Designing a nanobody against an actinomycete VOC domain protein

The target was a VOC domain-containing protein from Actinomycetes, possibly a single domain of it, with this sequence: MIRLRDVTYLVRDHAEALEFFVDALGFAVRQDETFDGGWRRVVVGPPGGGTGLVLALADDGAPVGRQAGTDVAFFLETDDFAAQHERMLRHGVHFREEPRREPYGTVAIFEDLYGGAWDLIEPPSA

The binder was a nanobody of 125 residues, which started as: QVQLQESGGGTVQPGGSLKLSCSAAPESGIIINSMGWFRQAPGQEREFVAGIYRLGGRTYYADSVKGRFTISRDNAMNAVYLQMNSVKAEDTAVYYCAAQLRFRSVRRIEGYQYWGQGTQVTVSS

The site combined an acidic helix on the target, carrying Glu16, Glu19, Phe20 and Asp23, with Arg12 and Asp13 just before it and two further stretches, Arg90 to His94 and Glu111 to Gly115. The starting nanobody met it with CDR2 and CDR3. I number residues sequentially along each chain, without an antibody scheme.

Every structure and outcome here was computed, and nothing was measured in an assay. Each variant was made from the working design, meaning the best so far, and compared with it.

We began with Tyr60→Leu in CDR2 and Arg102→Pro in CDR3. Honestly, this looked like a large step backward in predicted binding. Tyr60 had rested against the target's Ala15 and Glu16 and hydrogen-bonded to Glu19, while Arg102 had held His94 and formed a salt bridge with Glu111. Neither new side chain could offer such polar bonds, and proline restricts the backbone. The variant could not be placed reliably on the target, so the cause stayed open.

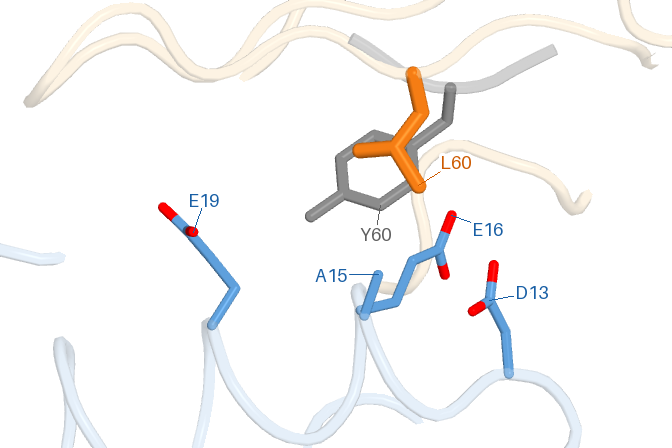
Tyr60→Leu near target Asp13, Ala15, Glu16 and Glu19, with the old side chain gray, the new one orange and target residues blue. In every panel, a dashed line is a polar contact in that particular model; the text counts only contacts that most of the models share.

Pairing Tyr60→Lys with Arg107→Lys in CDR3 rendered the binder far less potent in the prediction. Arg107 had formed a salt bridge with the target's Asp13. Lysines might seem natural partners for an acidic helix, but no dependable complex emerged. Positive charge was apparently no substitute for the original side chains, though either swap could have been responsible.

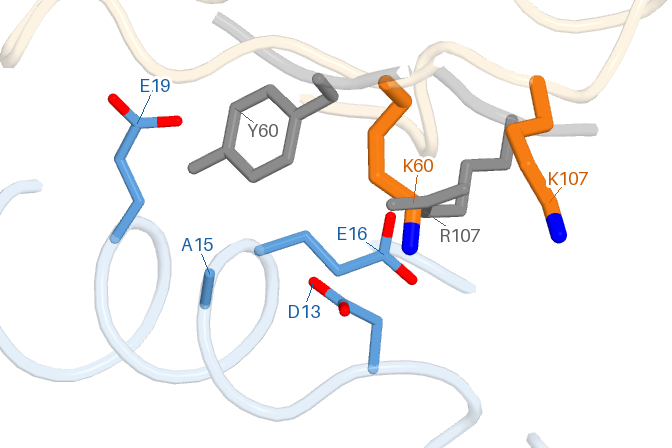
Tyr60→Lys and Arg107→Lys with target Asp13, Ala15, Glu16 and Glu19.

Next came Arg107→Tyr alone, and the prediction flagged a possible affinity gain. The tyrosine gave up the salt bridge to the target's Asp13 but lay against both Asp13 and Glu16. Elsewhere, the binder's Arg58 lost its salt bridges to Glu19 and Asp23. I infer that a broad ring covering this surface was worth more than exposed charge pairs, which must compete with water. This became the working design.

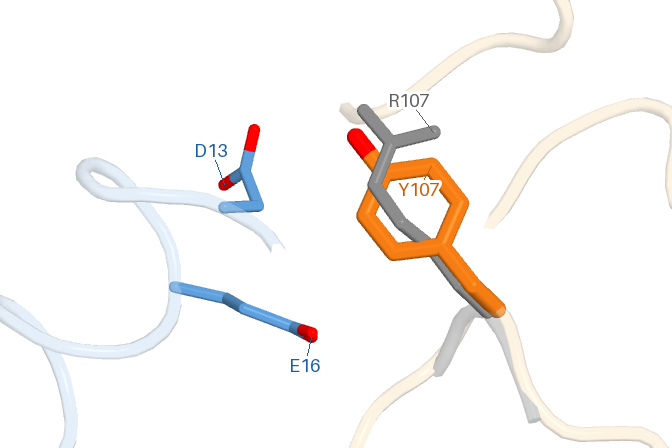
Arg107→Tyr beside target Asp13 and Glu16.

The variant with Arg102→Tyr and Val106→Leu, both in CDR3, outperformed the working design in predicted binding. Tyr102 stayed against the target's His94, a plausible partner for an aromatic ring, while dropping the salt bridge to Glu111. Leu106 preserved valine's backbone hydrogen bond to Glu16, and the binder's Asn33 in CDR1 came to rest on Gly92. Neither swap could be credited alone, and both were carried forward.

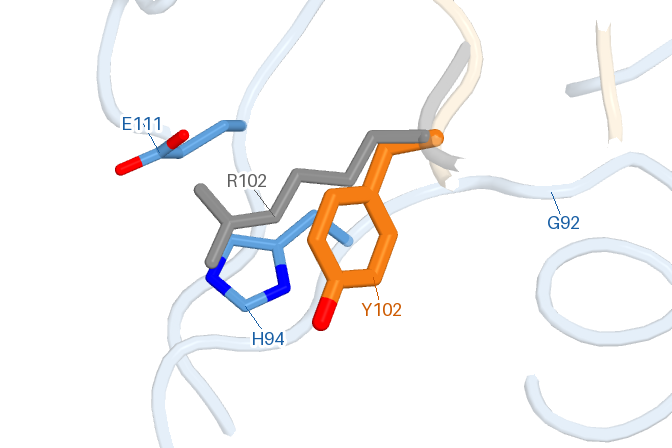
Arg102→Tyr with target Gly92, His94 and Glu111.

Then came Gly56→Pro in CDR2 with Phe103→Lys in CDR3, which honestly looked like a major setback for modelled binding. Phe103 had nestled among the target's Glu19, Phe20, Ala24 and Leu113. Lysine kept the backbone hydrogen bond to Gly92 and made a salt bridge with Glu19, but abandoned that packing, and the binder's Asn33, Tyr53 and Arg104 lost contacts too. A charge probably suited this largely hydrophobic patch poorly. Position 56 only grazed the target either way, although proline may have strained the loop.

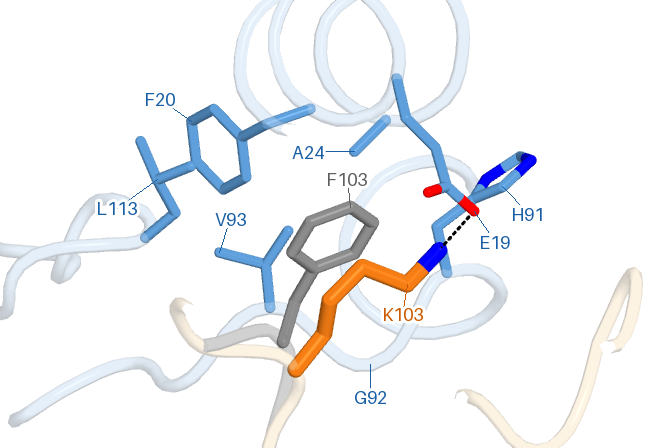
Phe103→Lys among target Glu19, Phe20, Ala24, Gly92 and Leu113.

The single swap Leu55→Asp in CDR2 made the binder much less potent, as computed. In the working design, leucine leaned on the target's Arg90 and His91. Aspartate merely brushed Arg90 and formed no salt bridge, while the binder's Asn33 slipped off Gly92. The position seemed to need nonpolar bulk of the right shape, even beside an arginine.

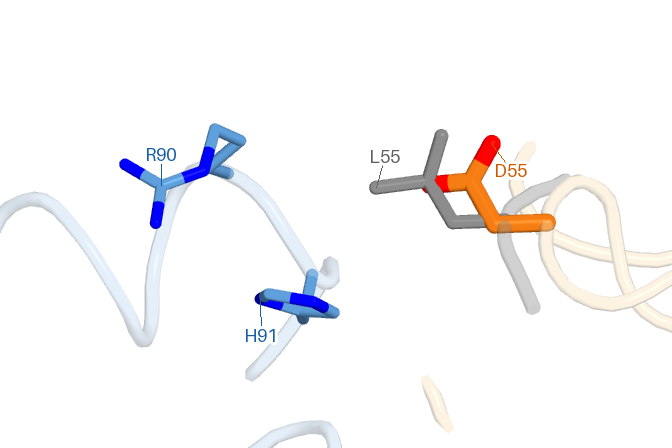
Leu55→Asp next to target Arg90 and His91.

For Leu55→Asn with Leu106→Tyr, the flag was a possible large loss of predicted affinity. Asparagine let go of the target's Arg90 and His91. Tyr106 kept the backbone bond to Glu16 and added packing there, but the binder's Tyr53 lost its hold on that same glutamate, and Asn33 left Gly92. This fitted a need for nonpolar bulk at 55, though Tyr106 may also have displaced Tyr53.

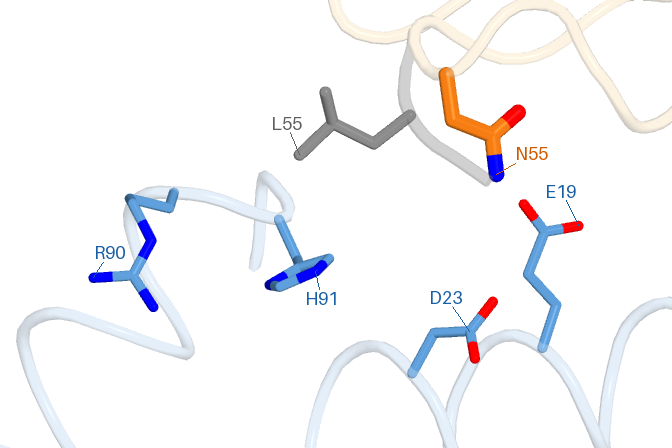
Leu55→Asn with target Glu19, Asp23, Arg90 and His91.

With Phe103→Met and Leu106→Asn, predicted binding fell far short of the working design. Methionine retained most of phenylalanine's contacts but missed the target's Leu113. Asn106 lost the backbone bond to Glu16, and the binder's Tyr53 also came away from that residue. New packing by the binder's Arg104 and Arg108 did not compensate. Looser filling of the hydrophobic patch and a weaker grip on Glu16 were both plausible causes.

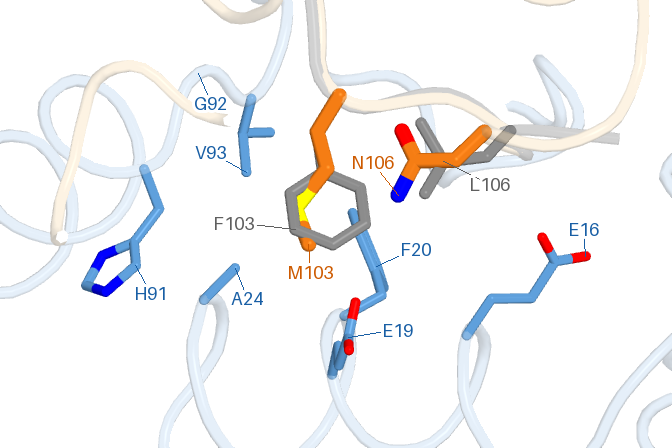
Phe103→Met and Leu106→Asn with target Glu16, Glu19, Phe20, Ala24 and Gly92.

The next variant combined Tyr102→Leu and Ser105→Tyr in CDR3, and frankly it looked far worse in the prediction. Ser105 had hydrogen-bonded to the target's Glu16, paired backbone to backbone with Leu113 and touched Tyr114. A tyrosine may have been too large for that spot, and position 102 also lost the ring that lay on His94. With no trustworthy arrangement of the complex, both explanations remained guesses.

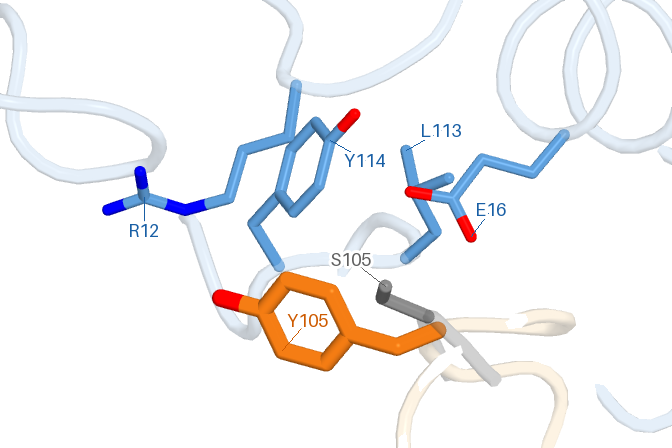
Ser105→Tyr amid target Arg12, Glu16, Leu113 and Tyr114.

Tyr60→Phe together with Tyr102→Phe left the binder less potent by prediction. Each swap removed only a hydroxyl. Both rings kept their packing, Phe60 on the target's Ala15 and Glu16 and Phe102 on His94. What vanished were Tyr60's hydrogen bonds to Glu19 and the Ala15 backbone. That pointed to the hydroxyl at 60, although the pairing prevented a firm assignment.

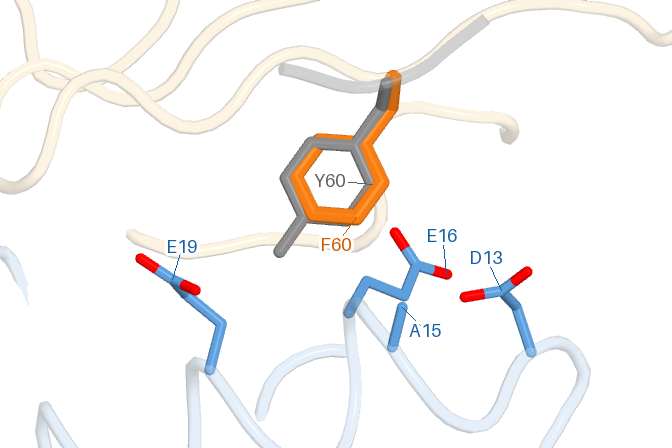
Tyr60→Phe near target Asp13, Ala15, Glu16 and Glu19.

Leu55→Ile with Tyr60→Trp raised a flag for a steep drop in predicted affinity. Isoleucine, which branches closer to the backbone, reached the target's His91 but no longer Arg90. Tryptophan covered Ala15 and Glu16 without reproducing tyrosine's hydrogen bonds, and the binder's Asn33 again left Gly92. Keeping the general chemical class did not seem enough when the geometry changed.

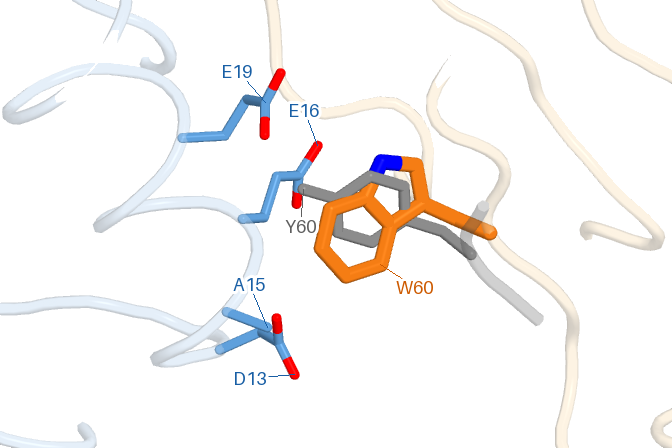
Tyr60→Trp near target Asp13, Ala15, Glu16 and Glu19.

Set against the working design, Ile30→Val in CDR1 with Gln100→Gly in CDR3 came out ahead in predicted binding. Neither position had a lasting contact with the target before or after, and the only change noted was that the binder's Tyr53 stopped packing on Glu16. The contacts did not explain this result. Smaller residues might have let the loops settle differently, but that is speculation. Both swaps joined the working design.

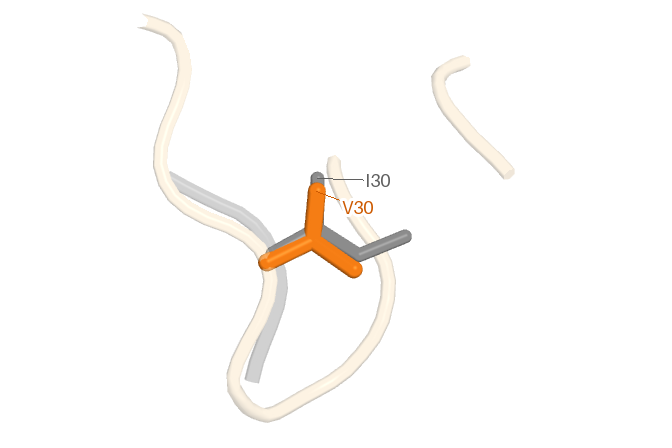
Ile30→Val, with no target residue close enough to be drawn.

The variant carrying Leu101→Lys and Phe103→Leu in CDR3 honestly looked like a step backward for computed binding. Position 101 only skimmed the target's Gly92 in either form. Leu103 kept the backbone bond and lay against Phe20 and Gly92, but lost Glu19, Ala24 and Leu113. Like lysine and methionine, leucine seemed unable to span the patch as phenylalanine did, though Lys101 may have contributed.

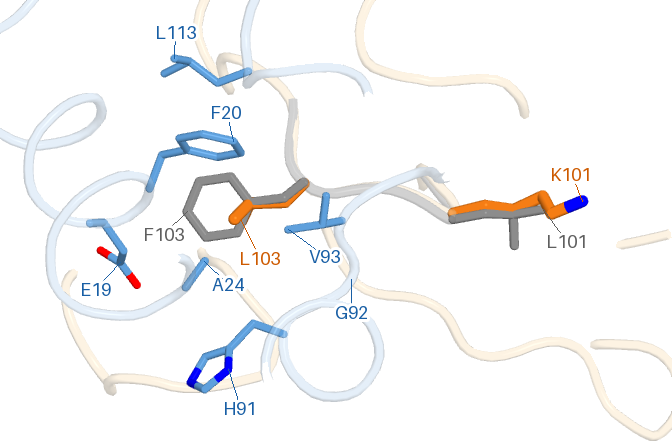
Phe103→Leu and Leu101→Lys with target Glu19, Phe20, Ala24, Gly92 and Leu113.

Asn33→Thr combined with Tyr60→Gln rendered the binder far less potent in the model. Threonine only grazed the target's Gly92, where asparagine had packed. Glutamine, although capable of hydrogen bonding, made none of tyrosine's bonds and hardly met the helix. The binder's Arg54 also lost its hydrogen bond to the Arg90 backbone. Added packing by the binder's Arg58 and Arg108 apparently could not offset these losses.

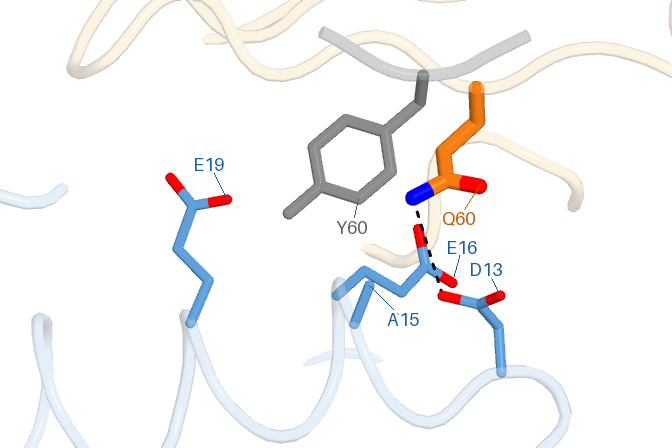
Tyr60→Gln near target Asp13, Ala15, Glu16 and Glu19.

On Arg54→Tyr in CDR2 with Arg104→Leu in CDR3, the prediction flagged a possible affinity loss. Tyr54 gave up the bond to the target's Arg90 backbone and found nothing steady in its place. Leu104 touched Leu113 but surrendered arginine's salt bridge to Glu111 and hydrogen bond to the Asp112 backbone. Other contacts shifted both ways. At least one of these arginines probably earned its place through specific polar bonds.

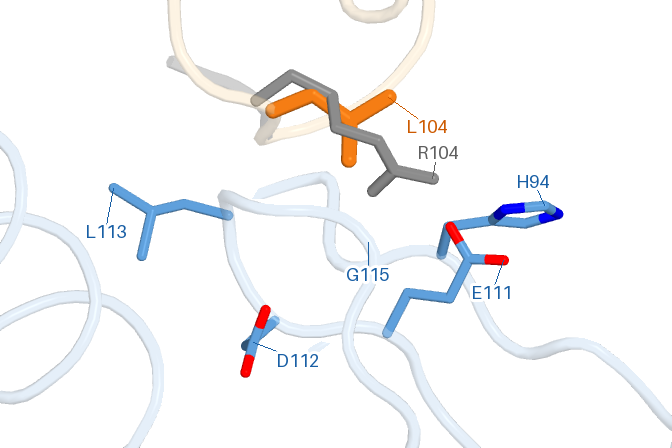
Arg104→Leu with target His94, Glu111, Asp112, Leu113 and Gly115.

The pair Tyr102→Lys and Arg104→Pro underperformed the working design by a wide predicted margin. These swaps removed the ring on the target's His94 and the arginine holding Glu111 and Asp112. Proline might also have distorted CDR3 between residues 103 and 105, which both bonded to the target's backbone. The modelled complex was too uncertain to show new contacts.

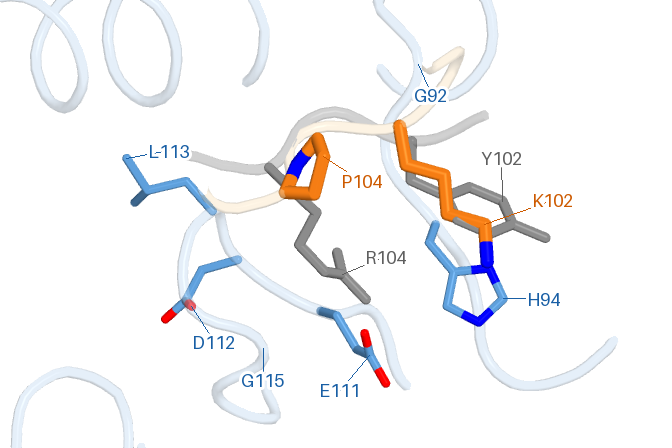
Arg104→Pro and Tyr102→Lys with target Gly92, His94, Glu111, Asp112 and Leu113.

Then we had Gly56→Arg with Ser105→Arg, and honestly, predicted binding looked much worse. Arg56 gained a salt bridge to the target's Asp23. Arg105 kept the backbone bond to Leu113, but lost serine's bond to Glu16 and pressed against the like-charged Arg12, while the binder's Tyr107 came off Asp13. As with tyrosine at 105, crowding was a reasonable suspect, here compounded by repulsion. Losing the flexible glycine could also have mattered.

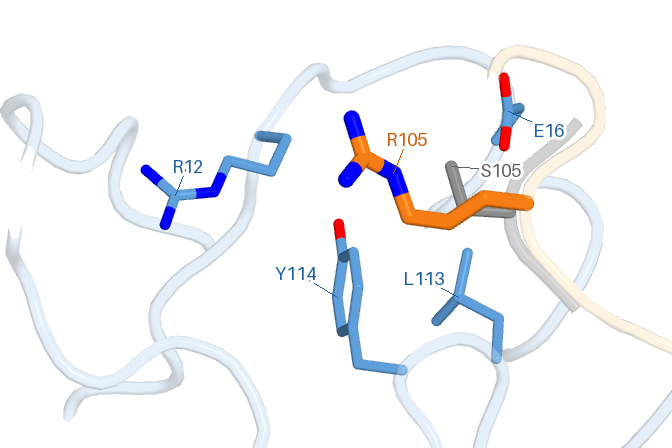
Ser105→Arg amid target Arg12, Glu16, Leu113 and Tyr114.

Arg58→Trp, alone in CDR2, made the binder far less potent according to the prediction. By this stage the arginine only brushed the target's Glu19, whereas tryptophan packed against it and hydrogen-bonded to it. The contacts therefore did not account for the outcome. Perhaps a positive charge near the acidic helix helped even without a steady salt bridge.

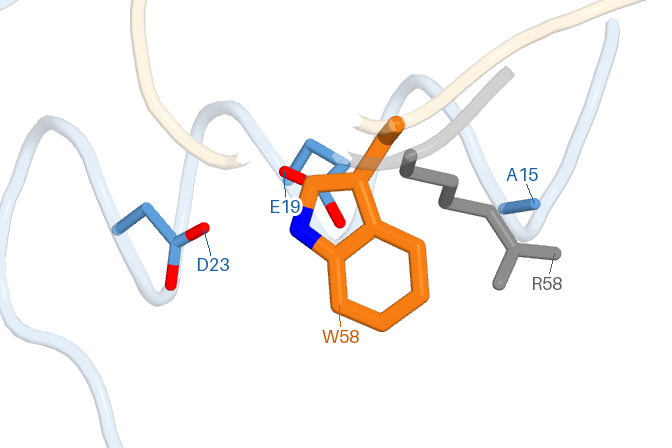
Arg58→Trp near target Ala15, Glu19 and Asp23.

The best design overall carried Ile30→Val, Gln100→Gly, Arg102→Tyr, Val106→Leu and Arg107→Tyr. It was predicted to bind far better than the start, with a confidently modelled interface. Its sequence was: QVQLQESGGGTVQPGGSLKLSCSAAPESGVIINSMGWFRQAPGQEREFVAGIYRLGGRTYYADSVKGRFTISRDNAMNAVYLQMNSVKAEDTAVYYCAAGLYFRSLYRIEGYQYWGQGTQVTVSS

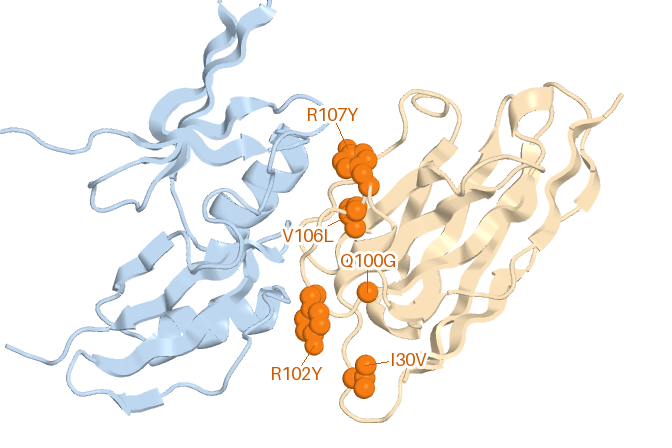
The whole final complex, with the target pale blue, the binder pale orange and side chains that differ from the start as orange spheres.

So what did this target want? In CDR3, the predictions favored phenylalanine at 103, spanning the target's Glu19, Phe20, Ala24 and Leu113, arginine at 104 for Glu111 and Asp112, and a small serine at 105 for Glu16. Backbone hydrogen bonds from binder positions 103, 105 and 106 anchored the loop. Tyrosine was favored at 107 over the target's Asp13 and Glu16, as was Tyr102 on His94 in company with Leu106.

In CDR2, they favored leucine at 55 against the target's Arg90 and His91, tyrosine at 60 with its hydroxyl intact, and arginines at 54 and 58. The binder's Tyr53, never swapped, bonded to Glu16, and Asn33 in CDR1 rested on Gly92. Away from the interface, the smaller pair Val30 and Gly100 was preferred.

The predictions argued against polar residues at binder position 55, smaller or charged ones at 103, bulk at 105, prolines in the contacting loops, and positive charge added simply because the site was acidic. Only the preferences at 55, 58 and 107 rested on single swaps, so the others are more tentative.